Mutating a minibinder against a bacterial DUF2461 family protein

The target, a DUF2461 family protein from bacteria, possibly a single domain of it: DLKKLRQEIDYNFADFQKIIQHKNFRAVYGDLDLSAELSLSRAPKGYEEDNPAIKYIKLKSFIATHTIADSTLTDKSLVKQITQSFKALHPL

The starting minibinder: PLIIRARIKPGGVVRVVLEDEDGTVLARIPPNRESDERFLRMLEELSAEAEGMTPEEFKRRFRELARRLQ

A model of the two together, with the target as the first chain:
């Protein structure tokens, strides 16, 4: 339920922000995927454009993406990189 | 490339999917520690035997092994 999700983000933004701004999460994923096709163009009804969480409140889907190059697939570091990618999601 | 895609909600991760560049799903990982550990053990075994593989051979073998974990 997107309505409930927006309320949760707005109410608990400090907690939400702590997770997505965590060093490990940022190192692997950067930010959530904020691309235009995943976002509303305007603030949804009941929210203002200057809401400090507005870029996340506009999201239709909450996706984190990490891309591993083909050259890494046969490299010794692969298992470590995927392990780090999984661990970065644990606080969620 | 190998793409790790996680769908998230405020209550936690809902799904982790690993895909190739064409969007083909290579593995779906339930969001729990036990599943992560099983997957990582499989990956260690695959990585150890991957010498000489092309990325395409690796992805094919990866998908085959990941299906056995489901």
């Amino acid at each position: 339920d997107l309505k409930k999700l927006r309320q949760e983000i707005d109410y608990n933004f400090a907690d939400f922000q702590k997770i997505i701004q965590h060093k490990n999460f940022r190192a692997v994923y950067g930010d959530l995927d904020l691309s235009a096709e995943l976002s509303l163009s305007r603030a949804p009804k009941g929210y203002e454009e200057d809401n400090p969480a507005i870029k996340y409140i506009k999201l239709k889907s909450f996706i984190a993406t990490h891309t591993i190059a083909d050259s890494t697939l046969t490299d010794k570091s692969l298992v470590k990189q995927i392990t780090q990618s999984f661990k970065a999601l644990h606080p969620l | 490339p190998l793409i790790i895609r996680a769908r998230i909600k405020p209550g936690g991760v809902v799904r982790v999917v690993l895909e190739d560049e064409d969007g083909t799903v290579l593995a779906r990982i339930p969001p729990n520690r036990e599943s992560d550990e099983r997957f990582l053990r499989m990956l260690e075994e695959l990585s150890a035997e991957a010498e000489g593989m092309t990325p395409e051979e690796f992805k094919r073998r990866f998908r085959e092994l990941a299906r056995r974990l489901q």

All structures and binding effects here are inferred by computation, not observed in experiments.

1. What does I8V/I29M/D36E do to the starting binder? Predicted affinity rises, and this design becomes the parent, the base for further mutations. Val8 keeps its backbone hydrogen bond with the target's Phe62 and now also rests against that residue. Flexible Met29 reaches the target's Phe86, which Ile29 only grazed, while Glu36 keeps Asp36's hydrogen bond to the target's His90. Added nonpolar contact may explain the gain, though no mutation is tested alone.

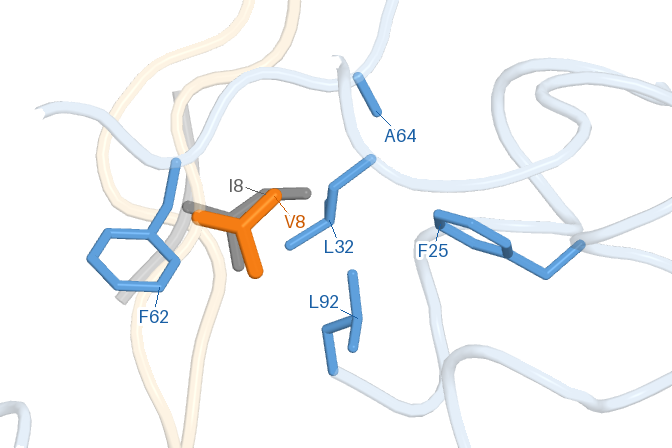
I8V near the target's Phe62, Leu32 and Leu92, with the old side chain gray, the new one orange and target residues blue. These views use one predicted model apiece and draw its polar contacts as dashes; the description keeps to bonds found in a majority of the models.

2. How does L2F/E36D/L40Y fare? It is predicted to bind far more weakly, so the parent stays. Phe2 preserves Leu2's contacts, but in the binder's first helix Asp36 lets go of the target's Phe86 and His90, and Tyr40 loses Phe86. A loosened hold there is a plausible cause, although aspartate did reach both residues in the starting design.

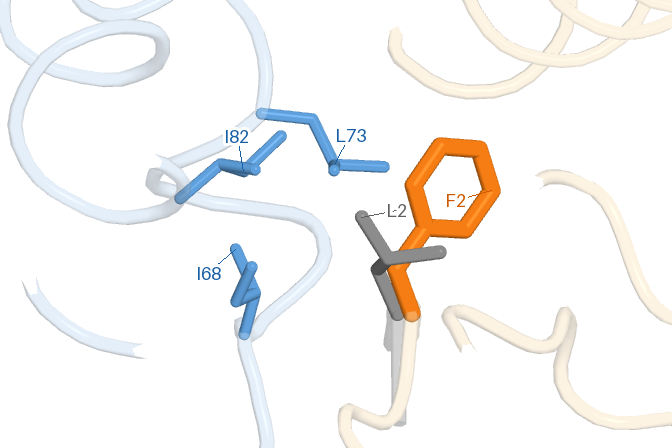
L2F beside the target's Ile68, Leu73 and Ile82.

3. What happens with L43D/E44R/P55Y? Predicted affinity falls sharply. Leu43 lay against the target's Val79 and Ile82; Asp43 loses Ile82 and sits by Val79 and Thr83, probably a poor setting for a charge. Arg44 leaves Val79, and Tyr55 meets the target's Leu73 instead of Asp70.

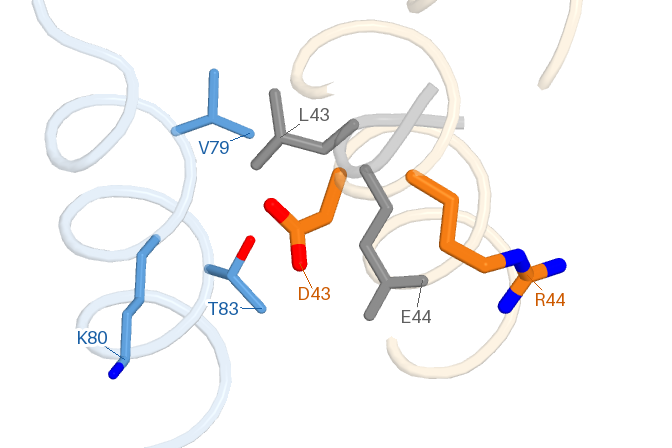
L43D/E44R near the target's Val79, Lys80 and Thr83, with the old binder laid onto the new pose.

4. Where does L18R/R33E/F39S leave the design? It is far inferior by the score. Arg18 loses leucine's contact with the target's Phe86, and Glu33 gives up arginine's hydrogen bond to the target's His90. Ser39 still touches Phe86, but with much less surface than phenylalanine offers. Removing greasy side chains from around that ring is likely costly.

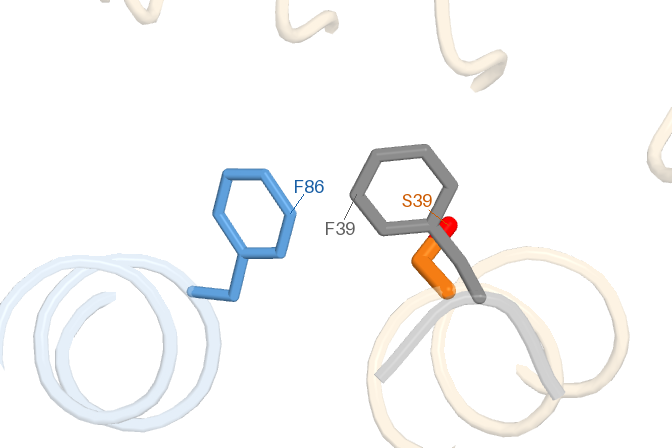
F39S beside the target's Phe86, with the old binder laid onto the new pose.

5. Does R7Q/R33H/L40V matter? It is predicted to be harmless, with no real gain, and the parent stays. Gln7 settles against the target's Ile63, but His33 loses the target's His90, and the shorter Val40 draws back from its Thr83 and Phe86. Those contacts of Arg33 and Leu40 seem dispensable, unless Gln7 compensates.

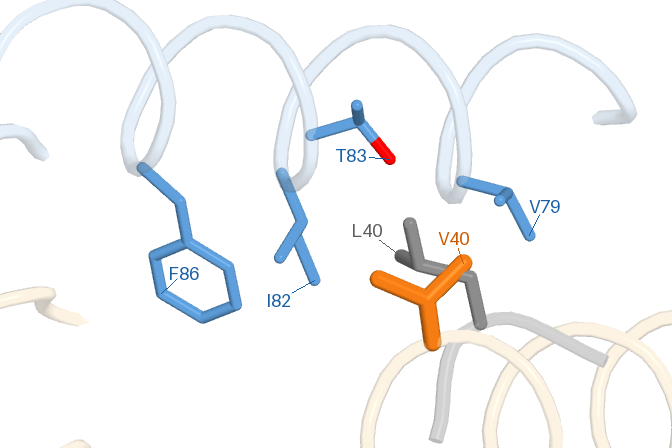
L40V facing the target's Val79, Ile82, Thr83 and Phe86.

6. What comes of R33F/E36D/F58Y? The design is predicted to bind much worse. Phe33 trades the target's His90 for Thr83 and Phe86, while Asp36 again has no lasting contact, so neither position bonds to His90. Tyr58 keeps the target's Leu73 and Leu78, but brings a hydroxyl to a nonpolar spot. Either change could hurt.

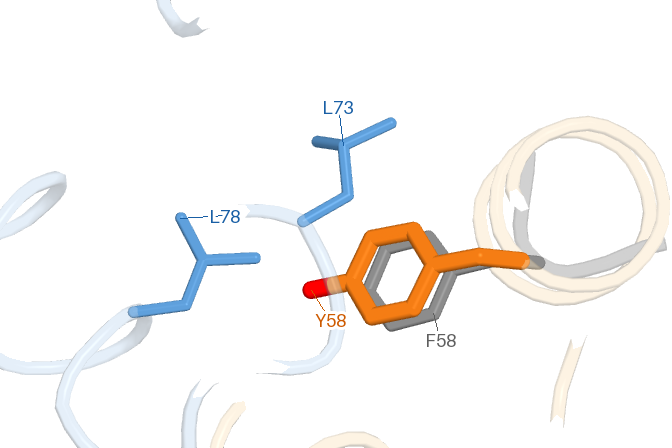
F58Y against the target's Leu73 and Leu78.

7. How about A6V/L43K/E44K? Predicted affinity drops steeply. Val6, in the binder's first strand, keeps alanine's contacts and adds the target's Tyr29. Lys43 hydrogen-bonds to the target's Thr83 but loses Ile82, and Lys44 leaves Val79. Together with round 3, this suggests that either charge suits position 43 poorly, though position 44 turns positive both times too.

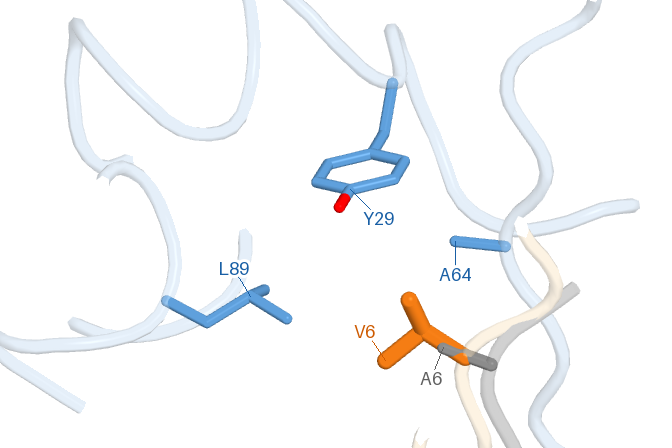
A6V among the target's Tyr29, Ala64 and Leu89.

8. What is the effect of P10G/E44D/P55A? Predicted affinity is essentially unchanged, and the parent stays. Gly10 and Asp44 now only brush the target's Leu5 and Val79, respectively, while Ala55 touches its Asp70 as proline did. These contacts apparently contribute little.

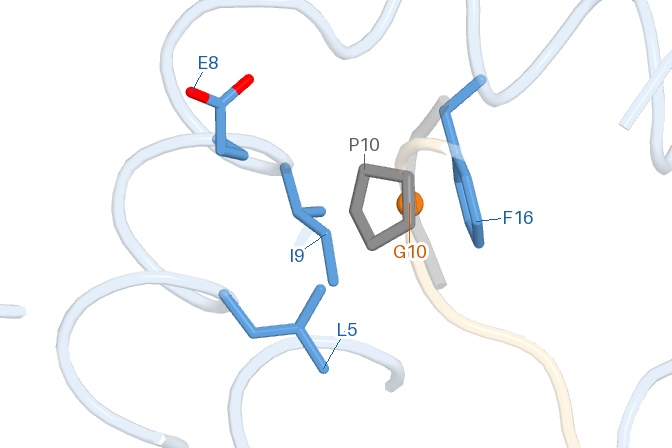
P10G near the target's Leu5, Glu8, Ile9 and Phe16.

9. What follows from R7Y/V8I/P31F? The design is predicted to bind more tightly and becomes the parent. Tyr7 lies against the target's Ile63, which arginine hardly reached, and the restored Ile8 adds the target's Leu92. Pro31 had no lasting contact, whereas Phe31 extends from a loop onto the target's Phe86, Leu89 and His90. Covering this largely hydrophobic patch plausibly helps, though the credit cannot be divided.

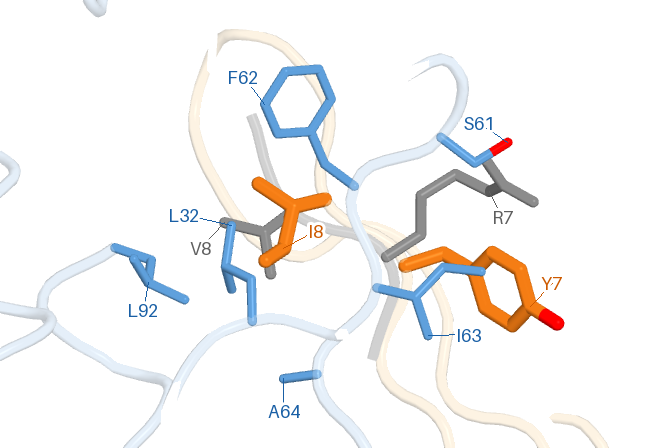
V8I and R7Y near the target's Phe62, Ile63 and Leu92.

10. How does V13A/E36N/M53E compare with the new parent? It is inferior by the score. Ala13 is too small to keep valine's contacts with the target's Leu89 and Leu92. Asn36 stays on the target's Phe86 but loses His90, perhaps because it is shorter than glutamate and uncharged. Position 53 only skims the target's Thr74, before and after.

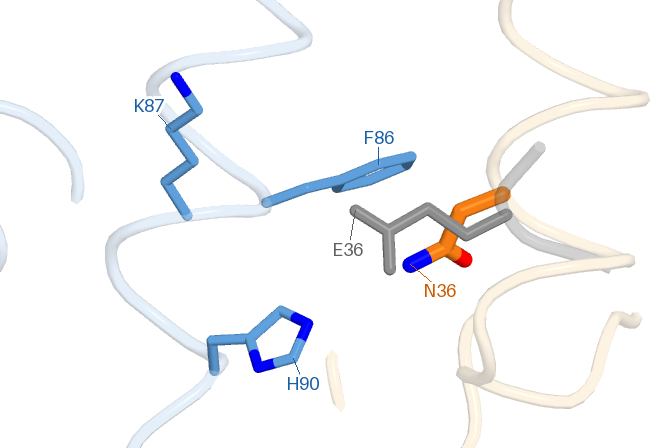
E36N near the target's Phe86, Lys87 and His90.

11. What does A6E/M53I/K59R bring? It is predicted to be harmful. Glu6 gains a hydrogen bond to the target's Tyr29, but places a charge beside its Leu89, and the cost of shedding water there may outweigh the bond. Arg59 preserves lysine's salt bridge with the target's Asp70, and Ile53 remains marginal.

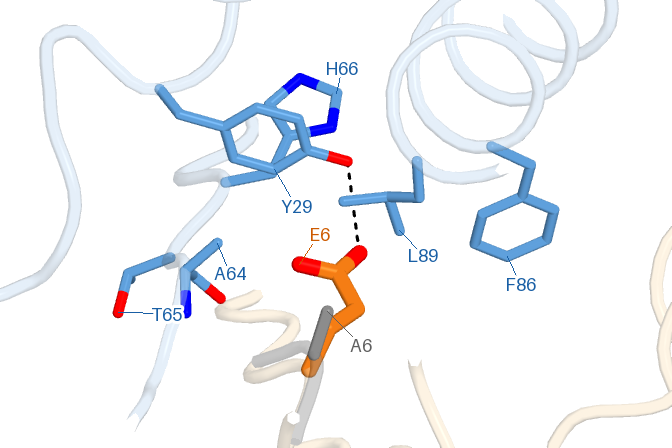
A6E among the target's Tyr29, Ala64 and Leu89.

12. Which way does Y7H/K9P/E36D move the design? Predicted affinity falls. His7 keeps the target's Ile63, and Pro9 gains its Leu5, though proline can strain a strand. Asp36 holds the target's Phe86 but loses His90, again suggesting that glutamate's extra reach makes that hydrogen bond more dependable.

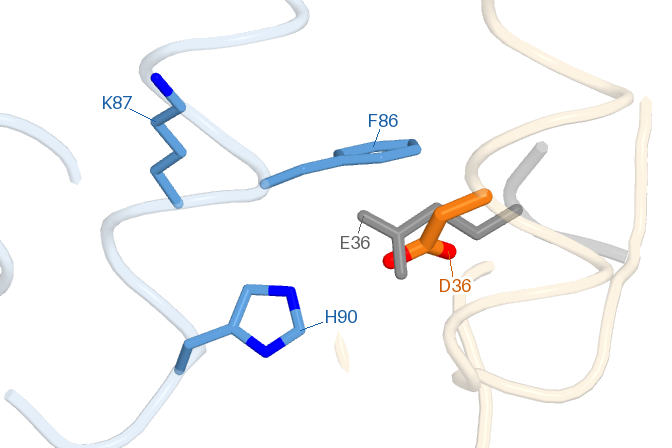
E36D near the target's Phe86, Lys87 and His90.

13. How does P10L/E36L/S47L turn out? It is predicted to bind worse. Leu10 adds the target's Glu8 to proline's contacts, and Leu47 reaches its Thr74 and Leu78. Leu36, however, keeps only the target's Phe86 and has no polar side chain to offer His90. The new contacts apparently fail to repay that loss.

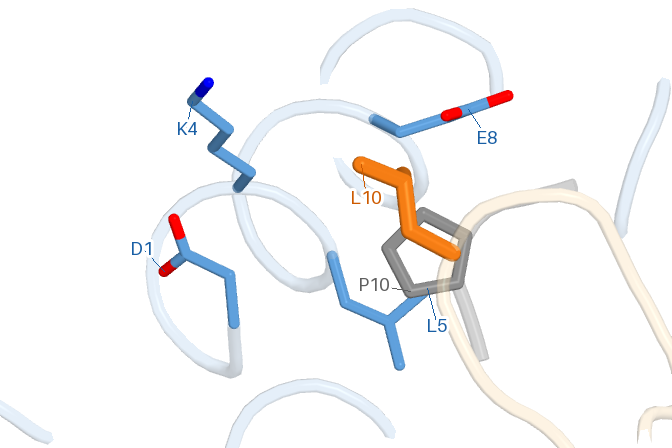
P10L beside the target's Asp1, Lys4, Leu5 and Glu8.

14. What about K9L/L18F/P30I? This design is superior by the score and becomes the parent. In the binder's second strand, Leu18 had slipped out of contact, and the larger Phe18 reaches the target's Phe86. Leu9 only grazes the target's Leu5, as lysine did, and Ile30 has no steady contact. The aromatic pairing is the most visible explanation, but the other mutations could act through the binder's shape.

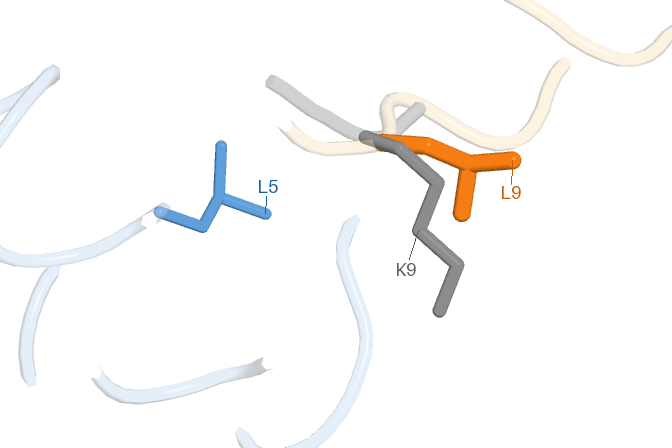
K9L near the target's Leu5.

15. What results from P1A/L2E/E44L? The design is predicted to bind far more weakly. Ala1 exchanges contact with the target's Thr67 for a backbone hydrogen bond to its Asp70, and Leu44 keeps Val79. Glu2 retains its backbone pairing with the target's Ile68, but puts a negative charge against Leu73 and close to Asp70. Repulsion and burial of that charge are likely culprits.

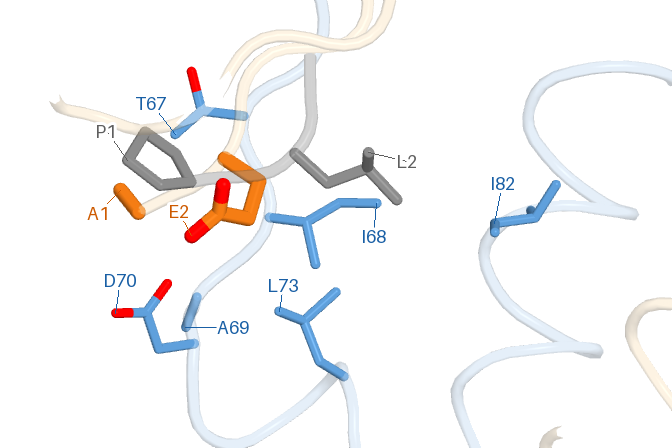
L2E and P1A near the target's Thr67, Ile68, Asp70 and Leu73.

16. What does Y7M/P10L/V14I change? Predicted affinity declines. Met7 loses tyrosine's contact with the target's Ile63, and the binder's Arg5 and Ala6 lose side-chain contacts nearby. Leu10 shifts from the target's Asp1 to Leu5, and Ile14 from its Leu92 to Leu89. A looser first strand may be responsible, but other contacts form, leaving the cause uncertain.

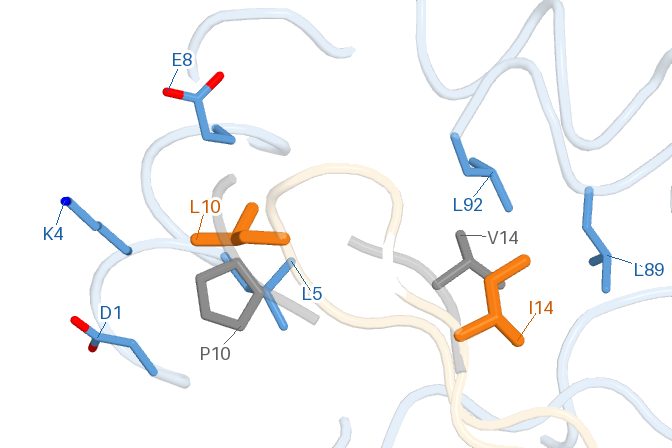
P10L and V14I with the target's Lys4, Leu5, Leu89 and Leu92.

17. And Y7H/F31L/N32D? It is predicted to bind about as well, and the parent stays. His7 still meets the target's Ile63, Leu31 keeps its Phe86 and Leu89 while losing His90, and position 32 stays out of contact. Position 31 thus seems to need no aromatic ring, and round 12's loss probably owes more to K9P or E36D than to Y7H.

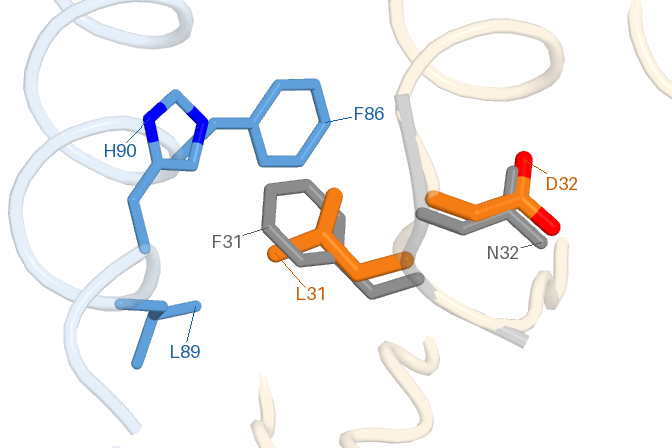
F31L and N32D near the target's Phe86, Leu89 and His90.

The best design comes from round 14 and is predicted to bind far better than the start, with a confidently modelled interface. It carries R7Y/K9L/L18F/I29M/P30I/P31F/D36E: PLIIRAYILPGGVVRVVFEDEDGTVLARMIFNRESEERFLRMLEELSAEAEGMTPEEFKRRFRELARRLQ

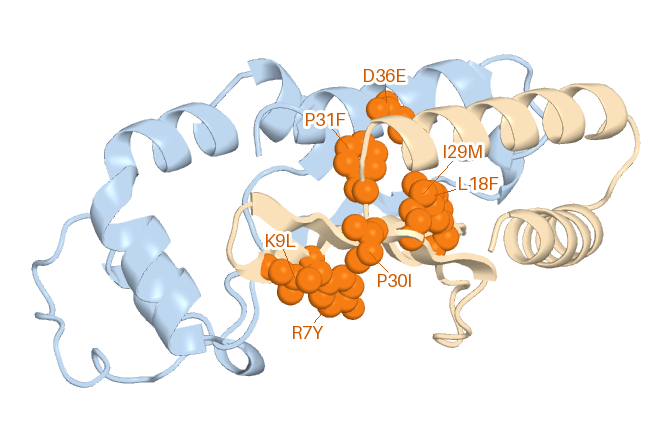
The final complex, with the target pale blue, the binder pale orange and side chains that differ from the start as orange spheres.

What does this target want? The predictions favor a binder strand whose backbone, at positions 2, 4, 6 and 8, pairs with the target's Ile68, His66, Ala64 and Phe62. Nonpolar side chains suit those positions, with tyrosine or histidine at 7 over the target's Ile63. Hydrophobic residues at binder positions 18, 29, 31 and 39 are favored around the target's Phe86, with Glu36 bonding to its His90. Binder Leu43 covers the target's Val79 and Ile82, Phe58 covers its Leu73 and Leu78, and Lys59 supplies a positive partner for its Asp70.

The predictions argue against charges at binder positions 2, 6, 18 and 43, shrinking Phe39, and replacing Glu36. Since mutations always come in groups, these preferences are inferences, best supported where a pattern recurs, as at positions 36 and 43.